# Side-chain swaps in a nanobody designed against stage V sporulation protein S

Target, stage V sporulation protein S from Deinococcus: MQLKVASHSAPKALAGAVSGLLRETPQVELQAVGPQAVNQAVKALAIARGYLEGDGIDLIVQPAFAPAQQGGVQMLLLVTAIRRL

Starting binder, a 125-residue nanobody: QVQLQESGGGLVQAGGSLRLSCAASGRTSSIAQMGWFRQAPGKEREFVATIFAKVDITYYTDSVKGRFTISRDNAKNTVYLQMNSLKPDDTAVYYCAALETYTVDFSDPDVWDYWGQGTQVTVSS

Computed backbone of the complex, before any changes:
């Protein structure tokens, strides 16, 4: 599942979407172009850890570069749910 | 490609209800998110509601919260907008839209990949 992150995306809204997706699927990929979008994505991931704490879910993030559709480079953040026993 | 067809529009008295449908066809397995916009005469197209295709995550514009409900039937590749307690200000052409990638920036019409032709909703006072 892929989630677009814009430079103006609200971190709480992103965190809600990430948390909701991770309750239903093991992984979500965030797509961010440019430094501000990456910043919003990382802030959202920090908030999502708090939302998921009560579900016994934490997360890990694997960053990677990829080509952007409009040229240049995007950041992919592969977010994996880690469930406690 | 994805094609979207709206239905269920019409004329209704204030306080009444309508249910809009949006049927998707074509590469429907690629759809991540669907939504509804509306456009009143002389106004810009405005966001109404959106739903994620695979999870029950929904968002609404403030003016419709508690009155409108978006839902989906994945077997029919169809999204619904149940509109209750309709007001004259709800009068508009309602458009269905679809996205191949999830977004939280759904209020911007320019982020949406596919659009339907629209269905007229008229609420008389």
């Amino acid at each position: 599942m892929q989630l677009k992150v814009a430079s103006h995306s609200a971190p709480k809204a992103l965190a809600g979407a990430v948390s909701g997706l991770l309750r239903e699927t093991p992984q979500v990929e965030l797509q961010a172009v440019g430094p501000q979008a990456v910043n919003q994505a990382v802030k959202a991931l920090a908030i999502a850890r708090g939302y998921l704490e009560g579900d016994g879910i934490d997360l890990i993030v694997q960053p990677a570069f990829a080509p952007a559709q409009q040229g240049g480079v995007q950041m992919l953040l592969l977010v994996t749910a880690i469930r406690r026993l | 490609q994805v094609q979207l067809q709206e239905s269920g529009g019409g004329l209704v008295q204030a306080g009444g209800s309508l249910r809009l449908s949006c049927a998707a066809s074509g590469r429907t397995s690629s759809i991540a998110q669907m939504g509804w916009f509306r456009q009143a005469p002389g106004k810009e197209r405005e966001f109404v509601a959106t739903i994620f295709a695979k999870v029950d995550i929904t968002y609404y514009t403030d003016s419709v919260k508690g009155r409108f409900t978006i839902s989906r039937d994945n077997a029919k590749n169809t999204v619904y907008l149940q509109m209750n307690s309709l007001k004259p200000d709800d009068t508009a052409v309602y458009y269905c839209a679809a996205l191949e990638t999830y977004t939280v920036d759904f209020s911007d019409p320019d982020v949406w990949d596919y659009w339907g032709q629209g269905t007229q909703v008229t609420v008389s006072s």

The site comprised the target's N-terminal strand, the following loop and one face of a helix. In binder loop CDR3, Thr101 and Tyr102 lay along the strand at target Gln2, Leu3 and Lys4. Binder Val104 rested against helix residues Ala13 and Leu14, and Asp105 hydrogen-bonded to target Ser9. From CDR2, Phe52, Val55 and Ile57 covered the helix between Ala17 and Glu24, while Lys54 touched target Met1.

Nothing was measured in the laboratory; all structures and outcomes were computed. Each mutant was built from, and compared with, the best design so far, called the incumbent. All swaps were in the binder, and numbering is sequential along each chain rather than by an antibody scheme.

## 1. Positions 52, 54, 55 and 104

The Phe52→Tyr, Lys54→Arg, Val55→Ile and Val104→Ile mutant looked like a large step backward in predicted binding. No reliable complex emerged. Each swap enlarged a side chain already touching the target, so crowding was plausible, but none could be singled out.

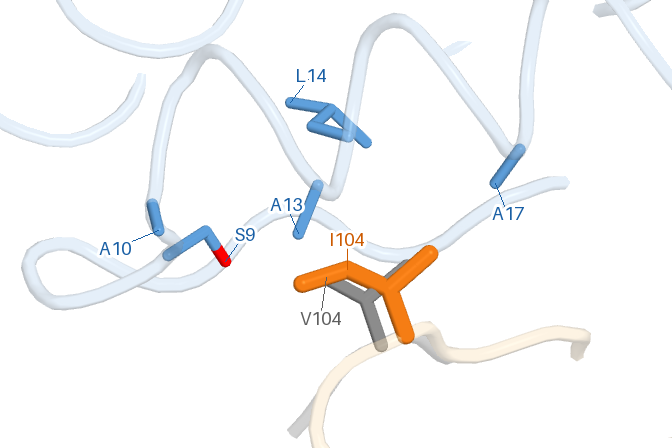
Val104→Ile near target Ala13, Leu14 and Ala17, with the old side chain gray, the new one orange and target residues blue. In every panel, a dashed line is a polar contact in that particular model; the description keeps to bonds found in a majority of the models.

## 2. Positions 54 and 105

With Lys54→Thr and Asp105→Glu, predicted target engagement was greatly reduced. The binder could not be placed with confidence. Glutamate keeps the charge of aspartate but reaches farther, which may have spoiled the hydrogen bond to target Ser9.

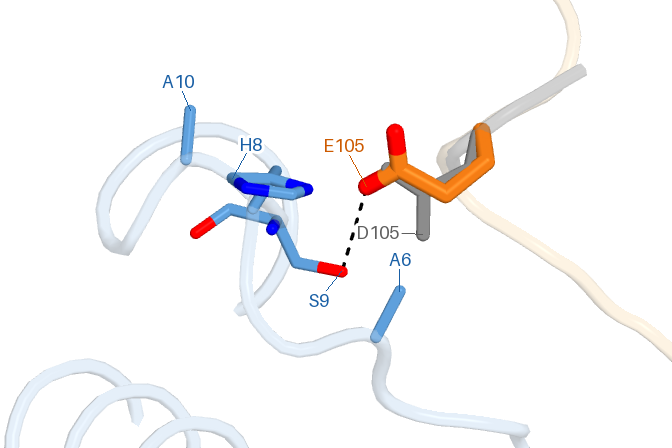
Asp105→Glu beside target His8 and Ser9.

## 3. Positions 101 and 109

The Thr101→Ile and Pro109→Leu swaps seemed to help predicted binding, and both were carried forward. Like threonine, Ile101 lay against target Gln2, Leu3 and Lys4. It kept the β-branching that suits a strand while adding nonpolar surface, a possible source of the gain. Position 109 stayed clear of the target but might have altered the loop.

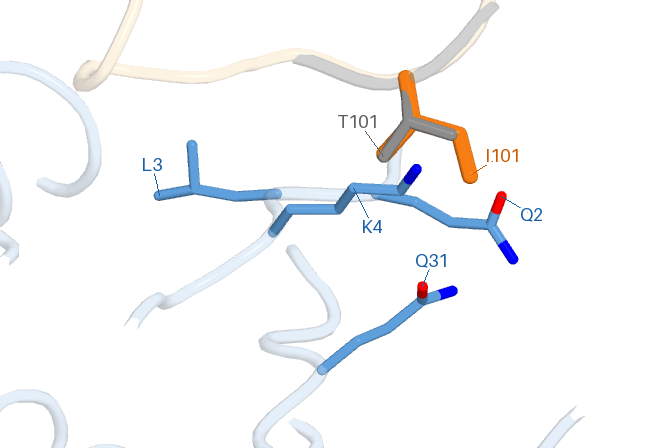
Thr101→Ile against target Gln2, Leu3 and Lys4.

## 4. Positions 52 and 103

The affinity of the Phe52→Leu and Thr103→Trp mutant was estimated to be far below the incumbent's. Its placement was uncertain. Phe52 had covered target Ala17 and Leu21, whereas Thr103 had only grazed Leu3 and Lys4. Either losing the ring over the helix or adding one beside the strand could have been responsible.

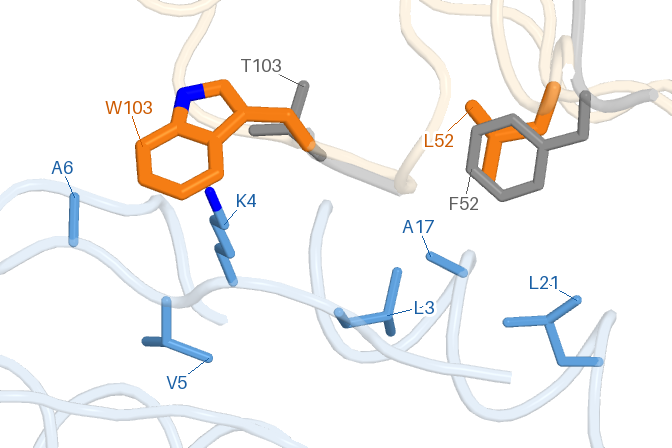
Thr103→Trp and Phe52→Leu with target Leu3, Lys4, Ala17 and Leu21.

## 5. Positions 54 and 101

In the predictions, the Lys54→Val and Ile101→Gln mutant looked like a step backward. Val54 still touched target Met1. Gln101 formed hydrogen bonds to target Gln2 and Gln31 but left Leu3, suggesting that the new polar contacts did not make up for lost packing.

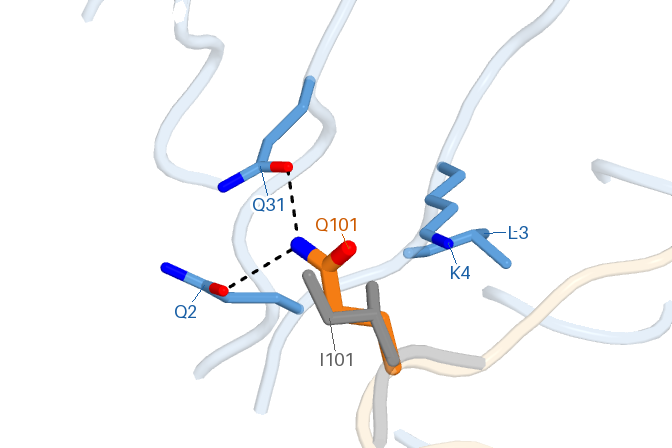
Ile101→Gln among target Gln2, Leu3, Lys4 and Gln31.

## 6. Positions 57 and 101

Ile57→Val with Ile101→Thr reduced predicted engagement relative to the incumbent. Val57 remained on target Gly20, and binder Tyr59 gained hydrogen bonds to the backbone of target Ala13 and Ala17. Thr101 lost target Leu3, although threonine had reached it in the starting design, so that contact apparently depended on its surroundings too.

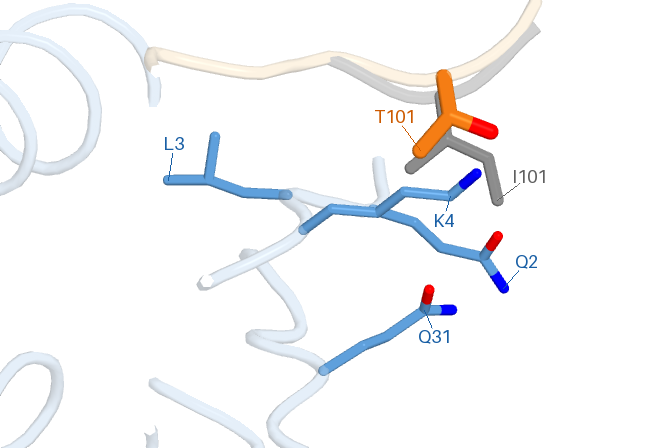
Ile101→Thr beside target Gln2, Leu3 and Lys4.

## 7. Positions 53 and 106

The Ala53→Ser and Phe106→Pro swaps appeared to help predicted binding greatly, and this mutant became the incumbent. Neither position made steady contact with the target, before or after. Nearby, binder Asp105 now leaned on target His8, and Asp108 hydrogen-bonded to that histidine. Binder Phe52 let go of target Leu21, and Ile57 of Gly20. Proline restricts the backbone and may have settled CDR3 against the target's loop, though its effect was not separated from the serine's.

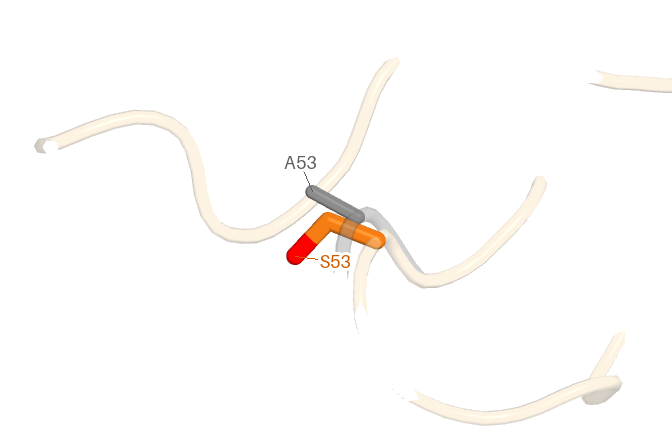
Ala53→Ser, with no target residue close enough to draw.

## 8. Positions 101, 103, 104 and 108

For Ile101→Met, Thr103→Phe, Val104→Ile and Asp108→Glu together, estimated affinity was far lower than the incumbent's. Met101 traded target Leu3 for Gln31, and Phe103 reached target Lys4 and Ala6. Ile104 and Glu108 kept their predecessors' partners. All four side chains were longer or bulkier, and they may have disturbed the fit of CDR3.

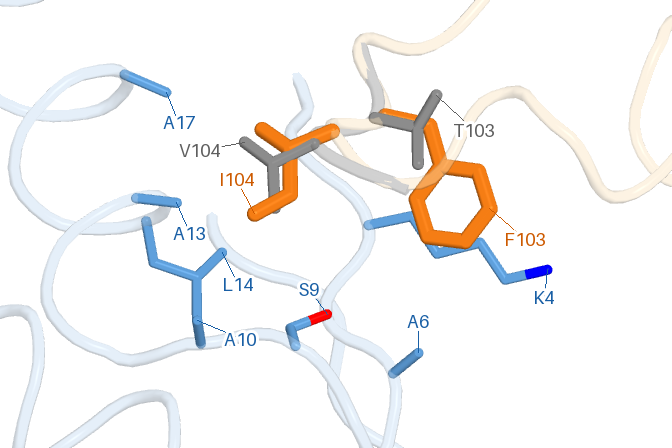
Val104→Ile and Thr103→Phe near target Lys4, Ala6, Ala13 and Leu14.

## 9. Positions 59 and 102

The Tyr59→Lys and Tyr102→Ile mutant was a predicted step backward. Ile102 preserved the backbone hydrogen bonds to target Gln2 and Lys4 but no longer packed against Gln2, perhaps for lack of a broad ring. Lys59 lost the tyrosine's faint contact with the target helix, while binder Ile57 returned to target Gly20.

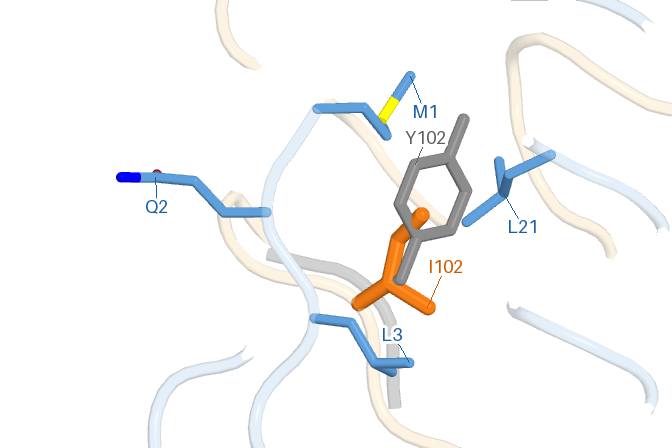
Tyr102→Ile among target Met1, Gln2, Leu3 and Leu21.

## 10. Positions 55 and 101

The modelled effect of Val55→Met and Ile101→Tyr was a sharp reduction in target engagement. Met55 kept target Leu21 but exchanged Glu24 for Gly20, and Tyr101 lost target Leu3. Both sites may have been better suited to compact, β-branched side chains.

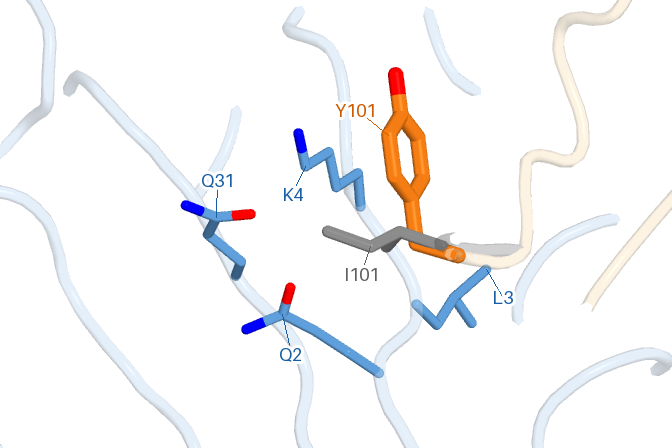
Ile101→Tyr beside target Gln2, Leu3 and Lys4.

## 11. Positions 58, 99, 100 and 110

Thr58→Ile, Leu99→Thr, Glu100→Lys and Asp110→Gly together seemed to help predicted binding, and all four joined the incumbent. None of these positions held a steady target contact in either design, and the only addition was binder Ile57 against target Ala17. The contacts did not readily explain the gain; altered loop shape or the removal of negative charge may have contributed.

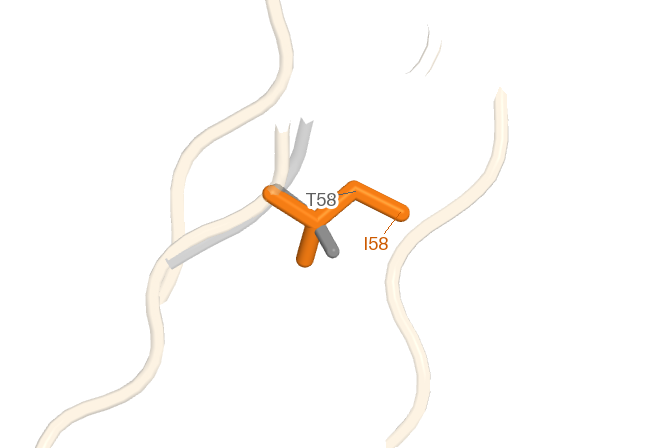
Thr58→Ile, with no target residue within drawing range.

## 12. Positions 54 and 57

The Lys54→Ser and Ile57→Val mutant had a lower estimated affinity than the incumbent. Ser54 only brushed target Met1 and Leu21, and Val57 fell away from Ala17. Both shorter side chains apparently lacked the reach to keep CDR2 well seated.

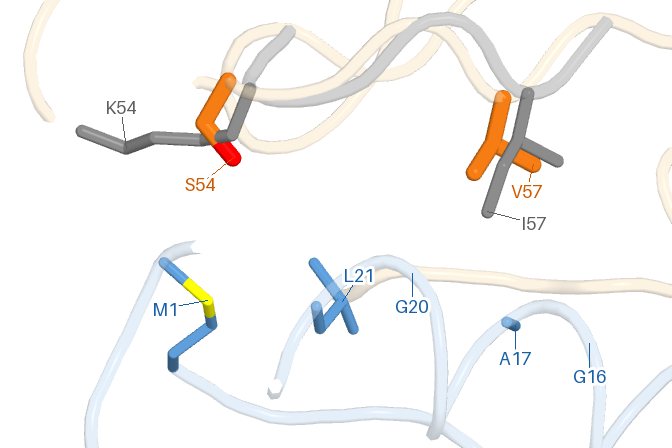
Lys54→Ser and Ile57→Val near target Met1, Ala17 and Leu21.

## 13. Positions 52 and 105

The Phe52→Ala and Asp105→His mutant looked like a major setback for predicted binding. No dependable binding arrangement was found. Alanine removed the ring that had rested on target Ala17, while histidine replaced the small acid fitted against His8 and Ser9. Either loss might have sufficed.

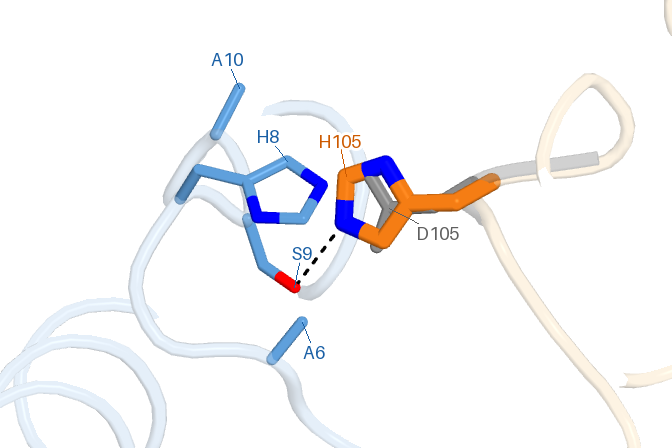
Asp105→His beside target His8 and Ser9.

## 14. Positions 55, 102, 104 and 105

With Val55→Phe, Tyr102→Leu, Val104→Leu and Asp105→Gln, predicted engagement fell far below the incumbent's. The complex was too uncertain for contacts to be read. The swaps altered residues facing the target's helix, strand and loop at once, leaving the cause unresolved.

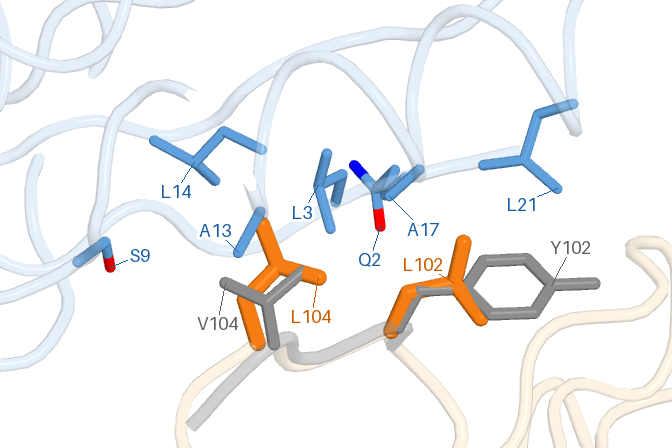
Tyr102→Leu and Val104→Leu, laid onto the earlier design's pose, near target Leu3, Ala13, Leu14 and Leu21.

## 15. Positions 54, 103, 104 and 111

The combination of Lys54→Tyr, Thr103→Phe, Val104→His and Val111→Lys seemed to hurt predicted binding badly. It yielded no trustworthy placement. Histidine brought a polar ring to the nonpolar patch at target Ala13 and Leu14, and Lys111 put a like charge near target Lys4. Both were plausible liabilities, as was the added bulk at 54 and 103.

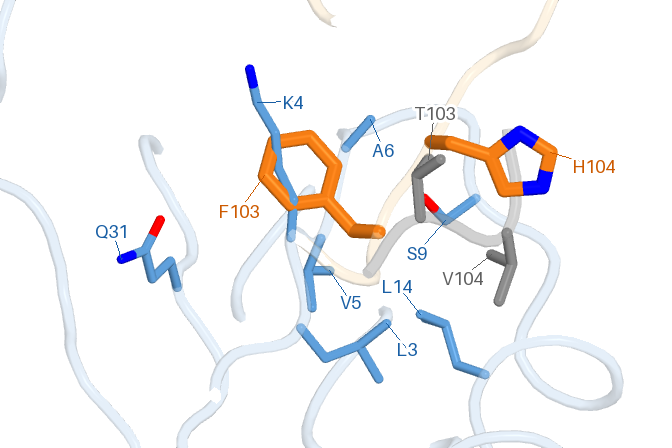
Val104→His and Thr103→Phe, laid onto the earlier design's pose, near target Lys4, Ala6 and Leu14.

## 16. Positions 59 and 101

Affinity for the Tyr59→Ser and Ile101→Leu mutant was estimated to be much lower than the incumbent's. Leu101 kept target Gln2 and gained Gln31 but lost Leu3 and Lys4. Since leucine and isoleucine are isomers, shape seemed to matter beyond hydrophobicity. Ser59 also gave up a light contact with target Ala13, while binder Ile57 picked up Gly20.

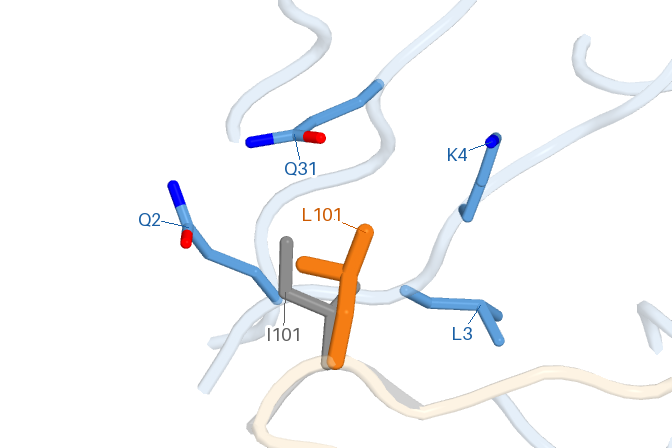
Ile101→Leu among target Gln2, Leu3, Lys4 and Gln31.

## 17. Positions 54 and 111

The Lys54→Asn and Val111→Tyr mutant looked like a step down in predicted binding. Asn54 stayed on target Met1, and Tyr111 made fuller contact with target Lys4 than valine had. Binder Val55, however, lost target Leu21, hinting that the gain at the strand did not offset a looser hold on the helix.

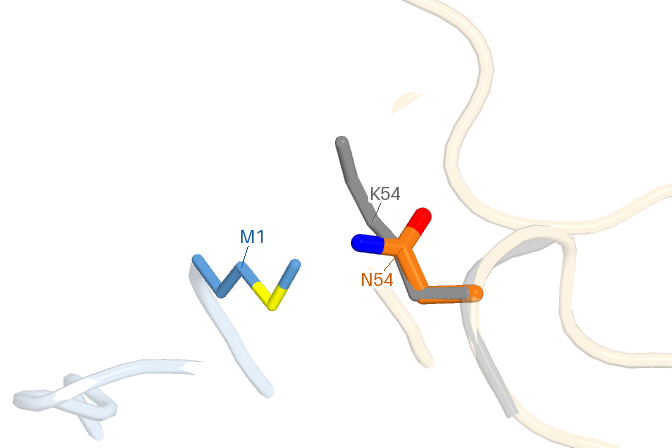
Lys54→Asn beside target Met1.

## 18. Positions 57 and 102

Ile57→Tyr with Tyr102→Phe greatly reduced predicted target engagement. Phe102 retained all the tyrosine's partners and backbone hydrogen bonds, and Tyr57 added target Gly16 to Ala17. These contacts did not explain the drop, which could have stemmed from the bulk at 57 or the missing hydroxyl at 102.

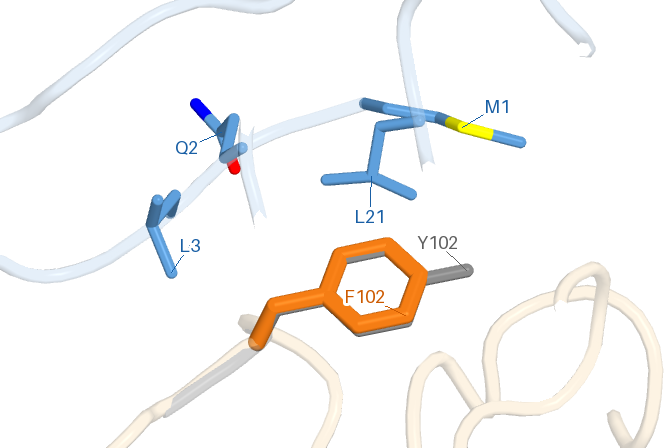
Tyr102→Phe among target Met1, Gln2, Leu3 and Leu21.

## 19. Positions 54 and 104

The Lys54→Val and Val104→Trp swaps appeared to hurt predicted binding severely. The binder had no well-defined position. Val54 had allowed a defined complex in mutant 5, albeit in an earlier background, so the likelier cause was tryptophan crowding the space beside target Ala13 and Leu14.

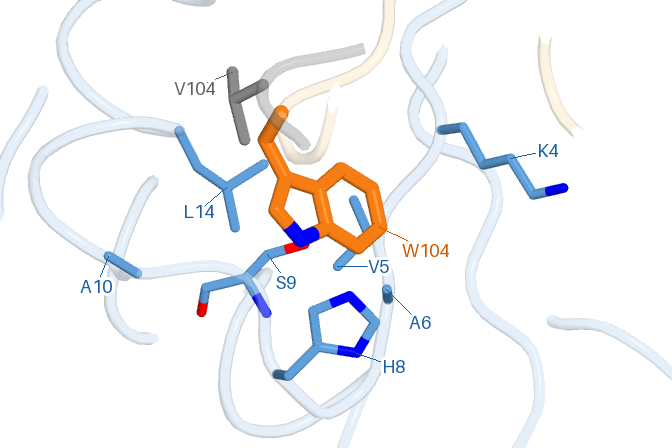
Val104→Trp, laid onto the earlier design's pose, near target Ala6, Ser9 and Leu14.

## The final design and what the predictions favored

Mutant 11 was the best overall, with a confidently modelled interface and far better predicted binding than the start. It carried Ala53→Ser, Thr58→Ile, Leu99→Thr, Glu100→Lys, Thr101→Ile, Phe106→Pro, Pro109→Leu and Asp110→Gly. Of these, only Ile101 steadily touched the target.

Final sequence: QVQLQESGGGLVQAGGSLRLSCAASGRTSSIAQMGWFRQAPGKEREFVATIFSKVDIIYYTDSVKGRFTISRDNAKNTVYLQMNSLKPDDTAVYYCAATKIYTVDPSDLGVWDYWGQGTQVTVSS

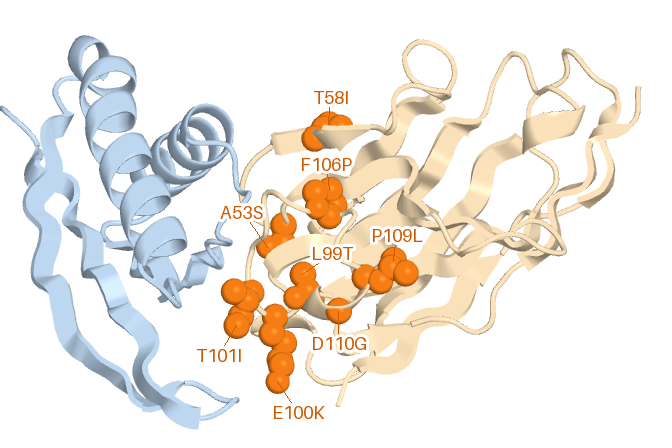
The whole final complex, with the target pale blue, the binder pale orange and side chains that differ from the start as orange spheres.

Because swaps were always combined, individual preferences remain inferences. Along the target strand, the predictions favored a nonpolar, β-branched isoleucine at binder position 101; every replacement for it lost target Leu3. They favored tyrosine at 102, bridging target Met1, Gln2, Leu3 and Leu21 while its backbone paired with Gln2 and Lys4.

On the target helix, they favored a small valine at 104 against Ala13 and Leu14, Phe52 and Ile57 over Ala17, and a compact Val55 against Leu21 and Glu24. At the target's loops, they favored the long Lys54 on Met1 and short acids at 105 and 108, hydrogen-bonded to Ser9 and His8 respectively.

The predictions argued against enlarging binder positions 55, 103 or 104, shortening Ile57, or replacing Phe52 or Asp105, even with close chemical relatives. They favored preserving this contact surface and varying the loop residues around it.